# Shaping a minibinder against an Actinomyces DUF7426 protein

The target is a DUF7426 family protein from Actinomyces, possibly just one domain of it: MLDLTKYAPYEPLTLKIGDWEITSPVPNTRTGLIIQKFLDRVGDEAAGTAQDEVEIDGWPETNEELSKMLLGEAEYERLAASDCPASYIFLATQAALIYWANGGNEAAVEMFIAHAYPTEGAAPKGR

The starting binder has 70 residues and three helices: EKFSNKKAIFIEAAGLAVIVALKLLEEEGGDDEETEELIEHMEKYLDKVEEYIEEVDPEFAKLFRRLRDN

Modelled complex:
């Protein structure tokens, strides 16, 4: 048996936002394909060669759907059933998308989270 | 619903991805003409994204601009 695990980034992403730890699983095939189409479309947009129409088959219709896709349904349901701020779920979702779209790049996520989203919501209230 | 619209969800995510890509390119990219042209297109795209976000999600627009200026 050939084990290729060490040649690919197959570890879940764990994010800390205030007192919350939020996990994003390695994308499954469906999610990975959507992320790839997202990346391709973004590349076209950035290069000025995109169509006027912004349509990605399977792209989420709501923030809830995007969060479930990137955090997983179980993790999302855990957070939604708790007192986790909705803004933290959104932040974690965007961070996960940036991470996986960049091939599991922690530096890209840290730049996004640490410098752009100062924690000012309800999170620091004595957790 | 300010983050539930399919277009807004895509544009916000796309804008963030391009900001990150631009910063990575500036760190590791060369300064040849092809790279400079790509950077110029990316900046023009981000201008359009910022204009859209300012209209539909003003709170996020503040953060978006902060990320761009960083």

The site is mostly helical. The binder's first helix runs across a largely hydrophobic surface that includes target F38, V42, I98 and F112, along with a loop carrying W59 and E61. Its second helix lies beside target E45 and A46, and its third reaches F90 and A116.

All structures and outcomes here come from computation, and none has been measured in a lab. Each round makes one or two substitutions in the incumbent, the best design so far, and is judged against it.

## The middle of helix 1 and its flanking helices

What does V20A do? This substitution in helix 1 is predicted to be harmful. Valine rests against target I98 and A108, while alanine gives up both and touches F112 instead. The branched side chain probably fills a space that a lone methyl group cannot.

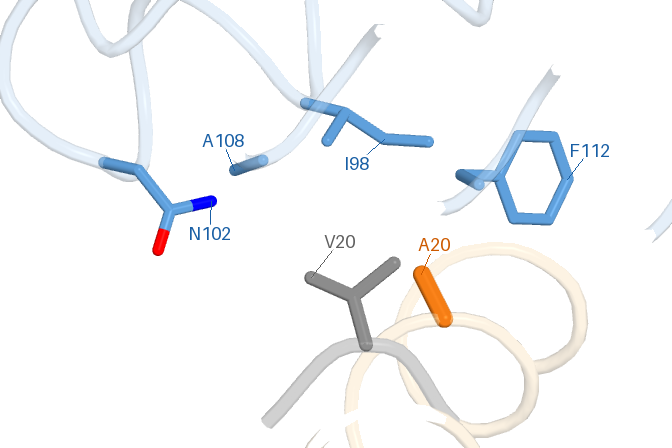
V20A near target I98, N102, A108 and F112, with the old side chain in gray, the new one in orange and target residues in blue. Only one of the repeated predictions is pictured each time, with dashes for its possible hydrogen bonds; a bond that most other predictions lack is treated as absent in the text.

How does L24K/Y45R fare? The pair is predicted to be very harmful, and the binder no longer has a reliable modelled position on the target. Beforehand, L24 in helix 1 makes no consistent contact, and Y45 in helix 2 lies against target E45 and A46. Both become long, positive side chains, so this round cannot apportion the blame.

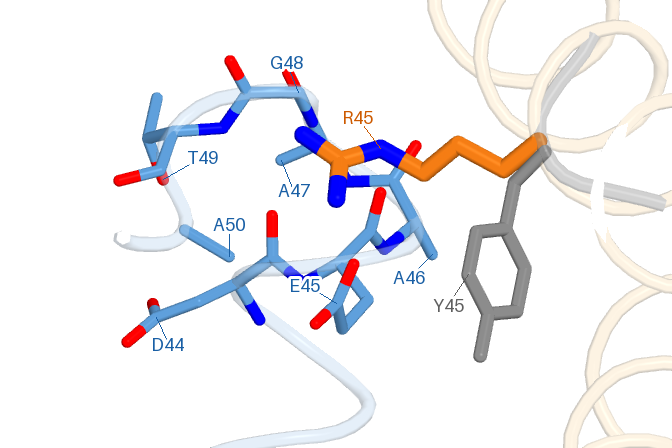
Y45R, laid onto the earlier design's pose, near target D44, E45, A46 and A47.

What about L63K, in helix 3? It is predicted to do severe harm, again leaving the binder's placement uncertain. Leucine sits against target A116, a small nonpolar partner. Lysine in that spot would likely have to shed water from its charged tip with little in return.

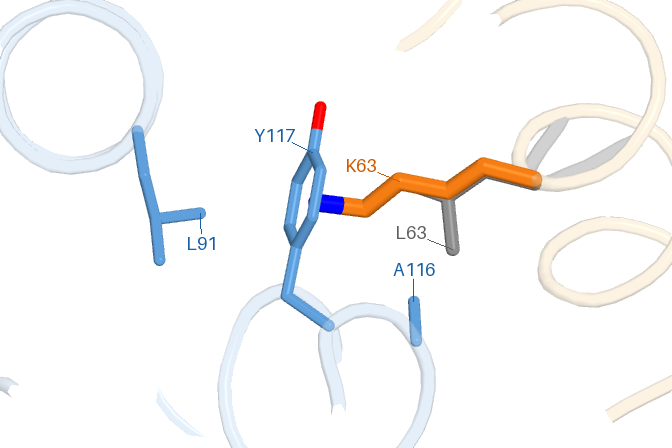
L63K, laid onto the earlier design's pose, near target L91, A116 and Y117.

And R66L, a turn further along? The prediction is that it is harmful. Arginine only grazes target H115, A116 and P118, and leucine grazes just H115 and A116. Such faint contacts explain little, though a polar residue may suit this edge better.

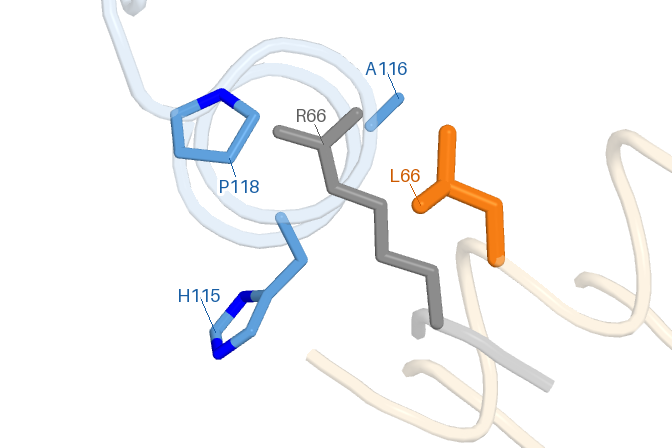
R66L beside target H115, A116 and P118.

Where does E12L/Y45K lead? Together they are predicted to be highly harmful, with no dependable binding arrangement. E12 in helix 1 had only brushed target F90, whereas Y45 had been pressed against E45 and A46. Suspicion falls on position 45, shared with the earlier pair, but neither round tests it alone.

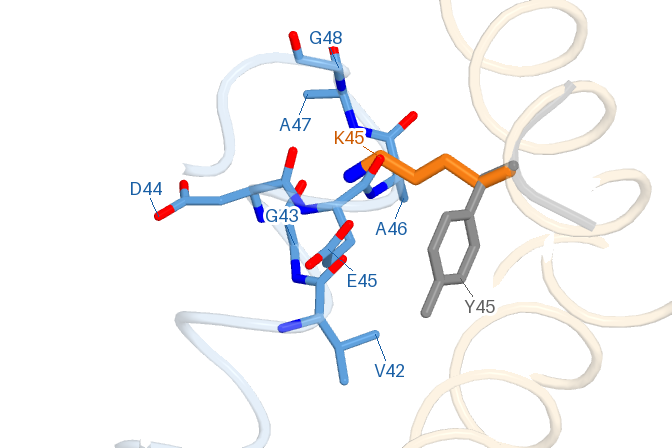
Y45K, laid onto the earlier design's pose, near target V42, D44, E45 and A46.

## The W59 loop and the rim around A46

What happens with K6G, early in helix 1? It is predicted to be harmful. The lysine lies along target W59 and E61, and with glycine there are backbone hydrogen bonds to those residues instead. These apparently fail to make up for the missing side chain, and glycine also tends to loosen a helix.

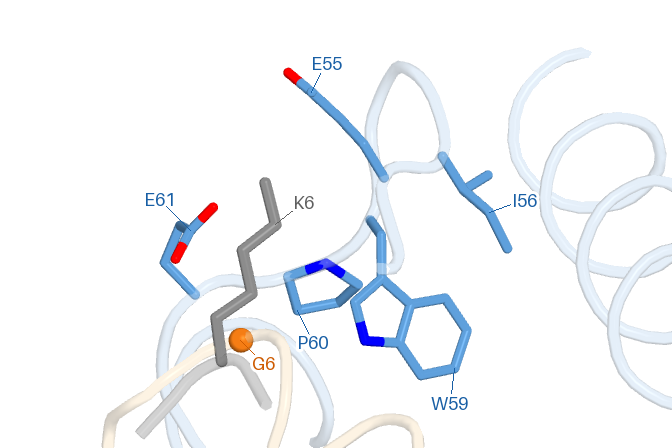
K6G beside target I56, W59, P60 and E61.

What comes of H41N, in helix 2? This one is predicted to be helpful, and it joins the incumbent. Histidine hardly reaches target A46, but asparagine settles against A47 and hydrogen bonds to its backbone. Nearby, binder M42 takes over from Y45 in touching A46. Alanines offer no polar side chain, so a compact amide that can engage their backbone is a plausible fit.

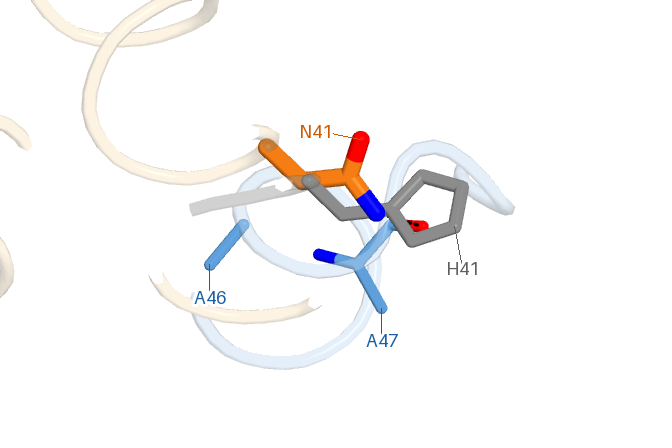
H41N beside target A46 and A47.

How about N5H? It is predicted to be harmless but no real gain, so N5 stays. Either residue merely skims target E61 from helix 1. Elsewhere, binder V20 picks up target M111 and binder N70 hydrogen bonds to the backbone of H115, with no clear effect on the outcome.

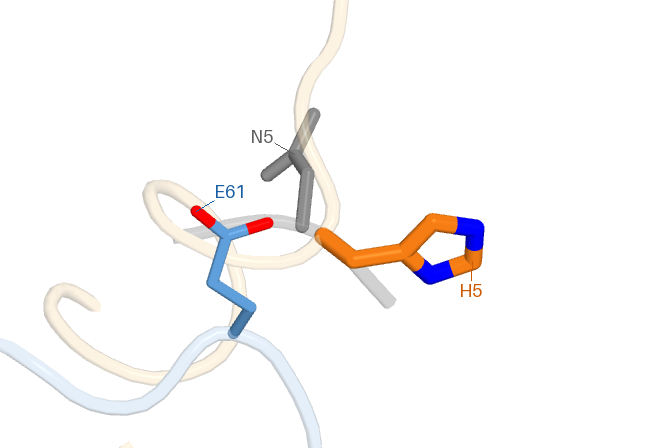
N5H beside target E61.

What does K6Y bring? The predicted effect is very harmful, and the complex can no longer be modelled with confidence. In the incumbent, K6 both lies against target W59 and E61 and forms a salt bridge with E61. Tyrosine has no charge, and its rigid ring may crowd the loop. Taken with glycine, this suggests a preference for a long, flexible, perhaps positive side chain.

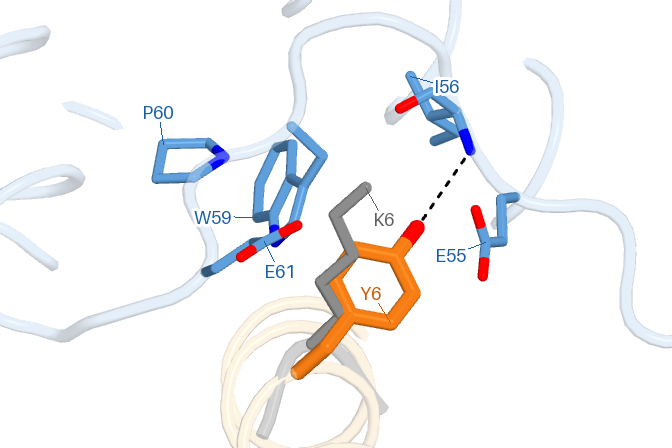
K6Y near target I56, W59, P60 and E61.

And L38F, in helix 2? It is predicted to be harmful. Leucine makes only glancing contact with target A46 and A47, while phenylalanine leans properly on A46. Binder N41 meanwhile shifts toward A46 and stops resting on A47. The ring may disturb its neighbor, but the contacts give no firm explanation.

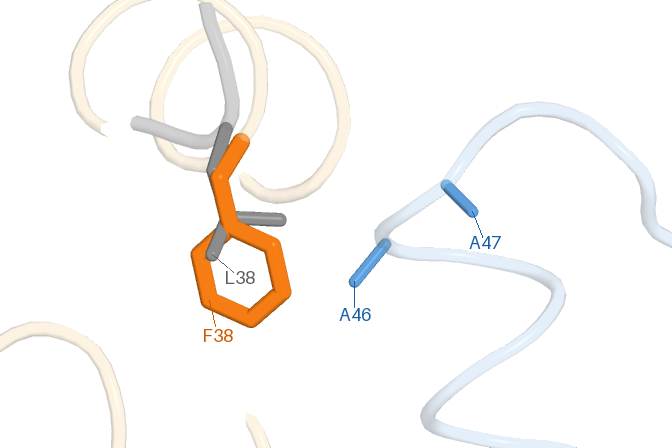
L38F beside target A46 and A47.

## Along helices 1 and 2

How does K23L/L38K turn out? The combination is predicted to be helpful, and both substitutions are carried forward. In helix 1, L23 keeps the lysine's contact with target M111 and adds H115. K38 has no lasting contact, and binder K6 loses its salt bridge to E61. Leucine is a natural partner for methionine, and lysine is comfortable in water, but neither substitution can be credited separately.

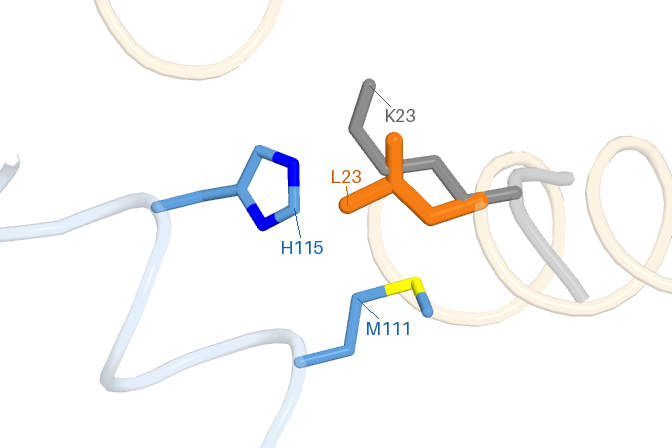
K23L beside target M111 and H115.

What is the effect of Y45H? Though it trades one ring for another, it is predicted to be severely harmful. Histidine keeps both the hydrogen bond and the packing that tyrosine has with target E45 in this incumbent, but loses A46. In helix 1, I9 leaves target W59, while K6 gains I56 and recovers its salt bridge. These shifts hardly account for so large a drop, though the smaller, more polar ring may sit less well between binder and target.

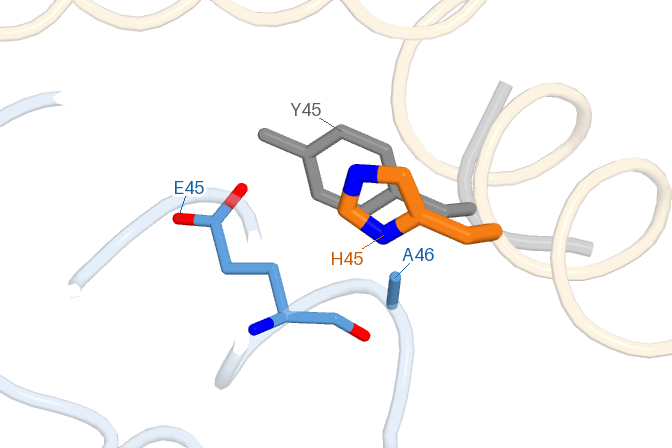
Y45H beside target E45 and A46.

What does A14L do in helix 1? It is predicted to be helpful and enters the incumbent. Alanine touches only target V42, whereas leucine spans F38, R41 and V42. Binder K38 and N41 also come to rest on A46, with N41 bonding to its backbone, although I9 loses W59. Leucine probably fills spare room between an aromatic ring, a valine and the nonpolar stem of an arginine.

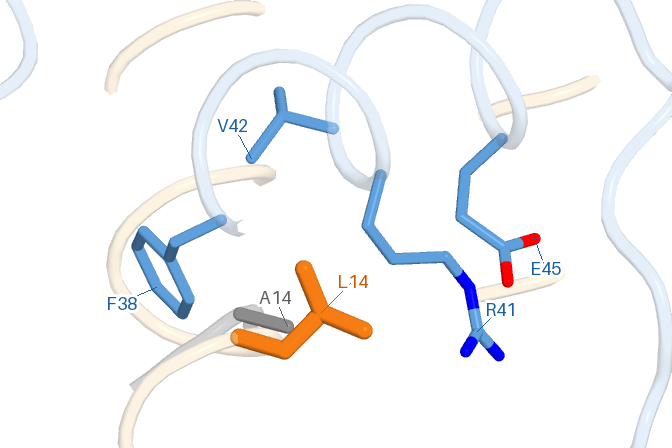
A14L beside target F38, R41, V42 and E45.

## Around F112 and E45

What follows from L16V/L67F? Harm is predicted, and both leucines stay. In helix 1, V16 still meets target F112 but exchanges Q94 for I98. In helix 3, F67 touches the same F112, H115 and A116 as leucine did. Binder F10 also loses target R41. Valine's shorter reach and weaker taste for helices could be responsible, as could phenylalanine's bulk.

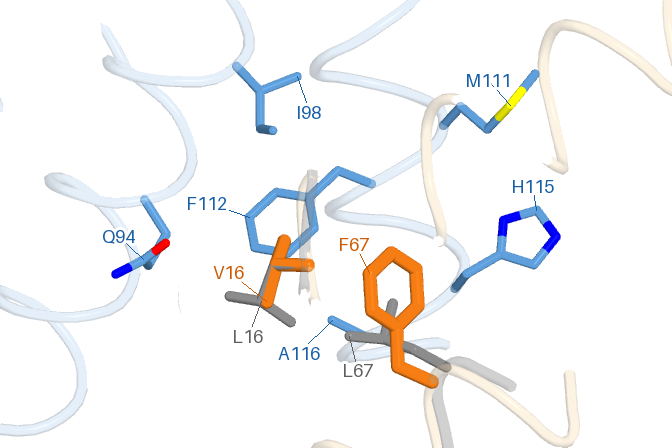
L16V/L67F among target Q94, I98, M111, F112, H115 and A116.

How does Y45F compare? It is predicted to be harmless, essentially a tie, and tyrosine is retained. Both rings lie against target E45. The hydroxyl therefore seems dispensable, leaving the six-membered ring as the likely useful part.

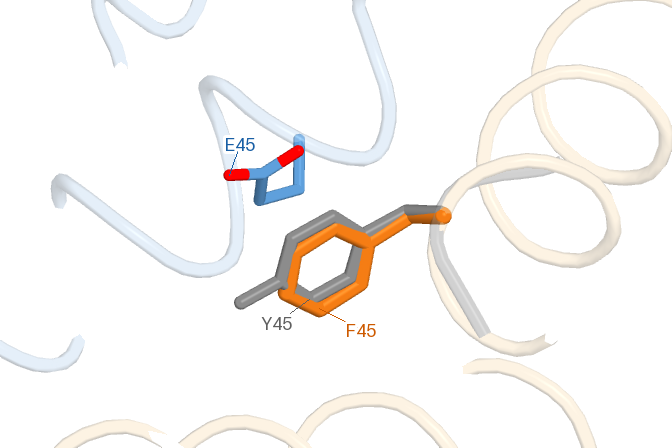
Y45F beside target E45.

And Y45R by itself? It is predicted to be strongly harmful. Arginine keeps the packing against target E45 and adds salt bridges to E45 and D52, but it also approaches the like-charged target R41. Binder L14 and V18 gain contact with E45, while N41 stops resting on A46. Repulsion may contribute, yet the simplest reading of all the variants here is that position 45 prefers a sizeable, mostly nonpolar ring. This substitution could be enough to explain the L24K/Y45R result.

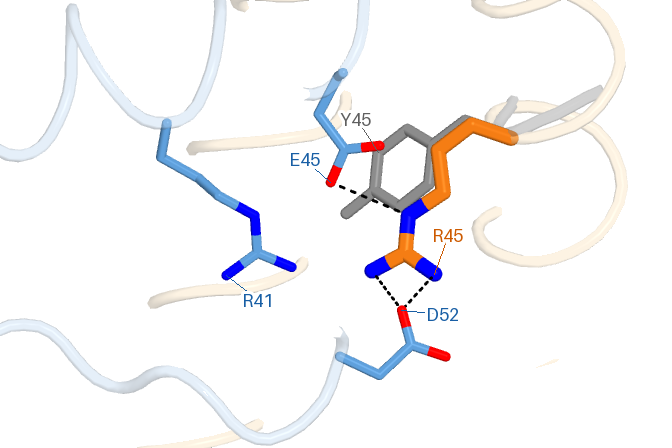
Y45R among target R41, E45 and D52.

## The assembled interface

The best design carries A14L/K23L/L38K/H41N. It is predicted to be far better than the start, and its interface is modelled with confidence: EKFSNKKAIFIEALGLAVIVALLLLEEEGGDDEETEEKIENMEKYLDKVEEYIEEVDPEFAKLFRRLRDN

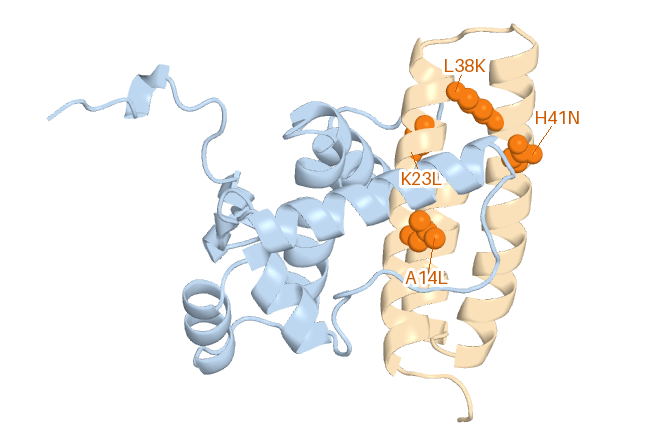
The whole final complex, with the target in pale blue, the binder in pale orange and the side chains that differ from the start as orange spheres.

The predictions favor a well-filled hydrophobic face on helix 1. Binder F10, A13, L14 and A17 gather around target F38, while L16, V20, L23 and L24 cover the patch formed by I98, A108, M111 and F112. The direct evidence is for leucine over alanine at 14 and valine over alanine at 20. Leucine at 23 is supported only together with lysine at 38.

On helix 2, they favor asparagine at 41, within reach of the backbone around target A46, and tyrosine or phenylalanine at 45, against E45. On helix 3, they favor keeping L63 on target A116, with L67 alongside and R66 at the edge, where it ends up hydrogen bonding to the A116 backbone. Beside the W59 loop, lysine is the preferred residue of those tried at binder position 6.

The models argue against a positive charge at 45 or 63, histidine at 45, glycine or tyrosine at 6, phenylalanine at 38 and leucine at 66. On this target, a new salt bridge or hydrogen bond is not predicted to repay the loss of a side chain that already fits.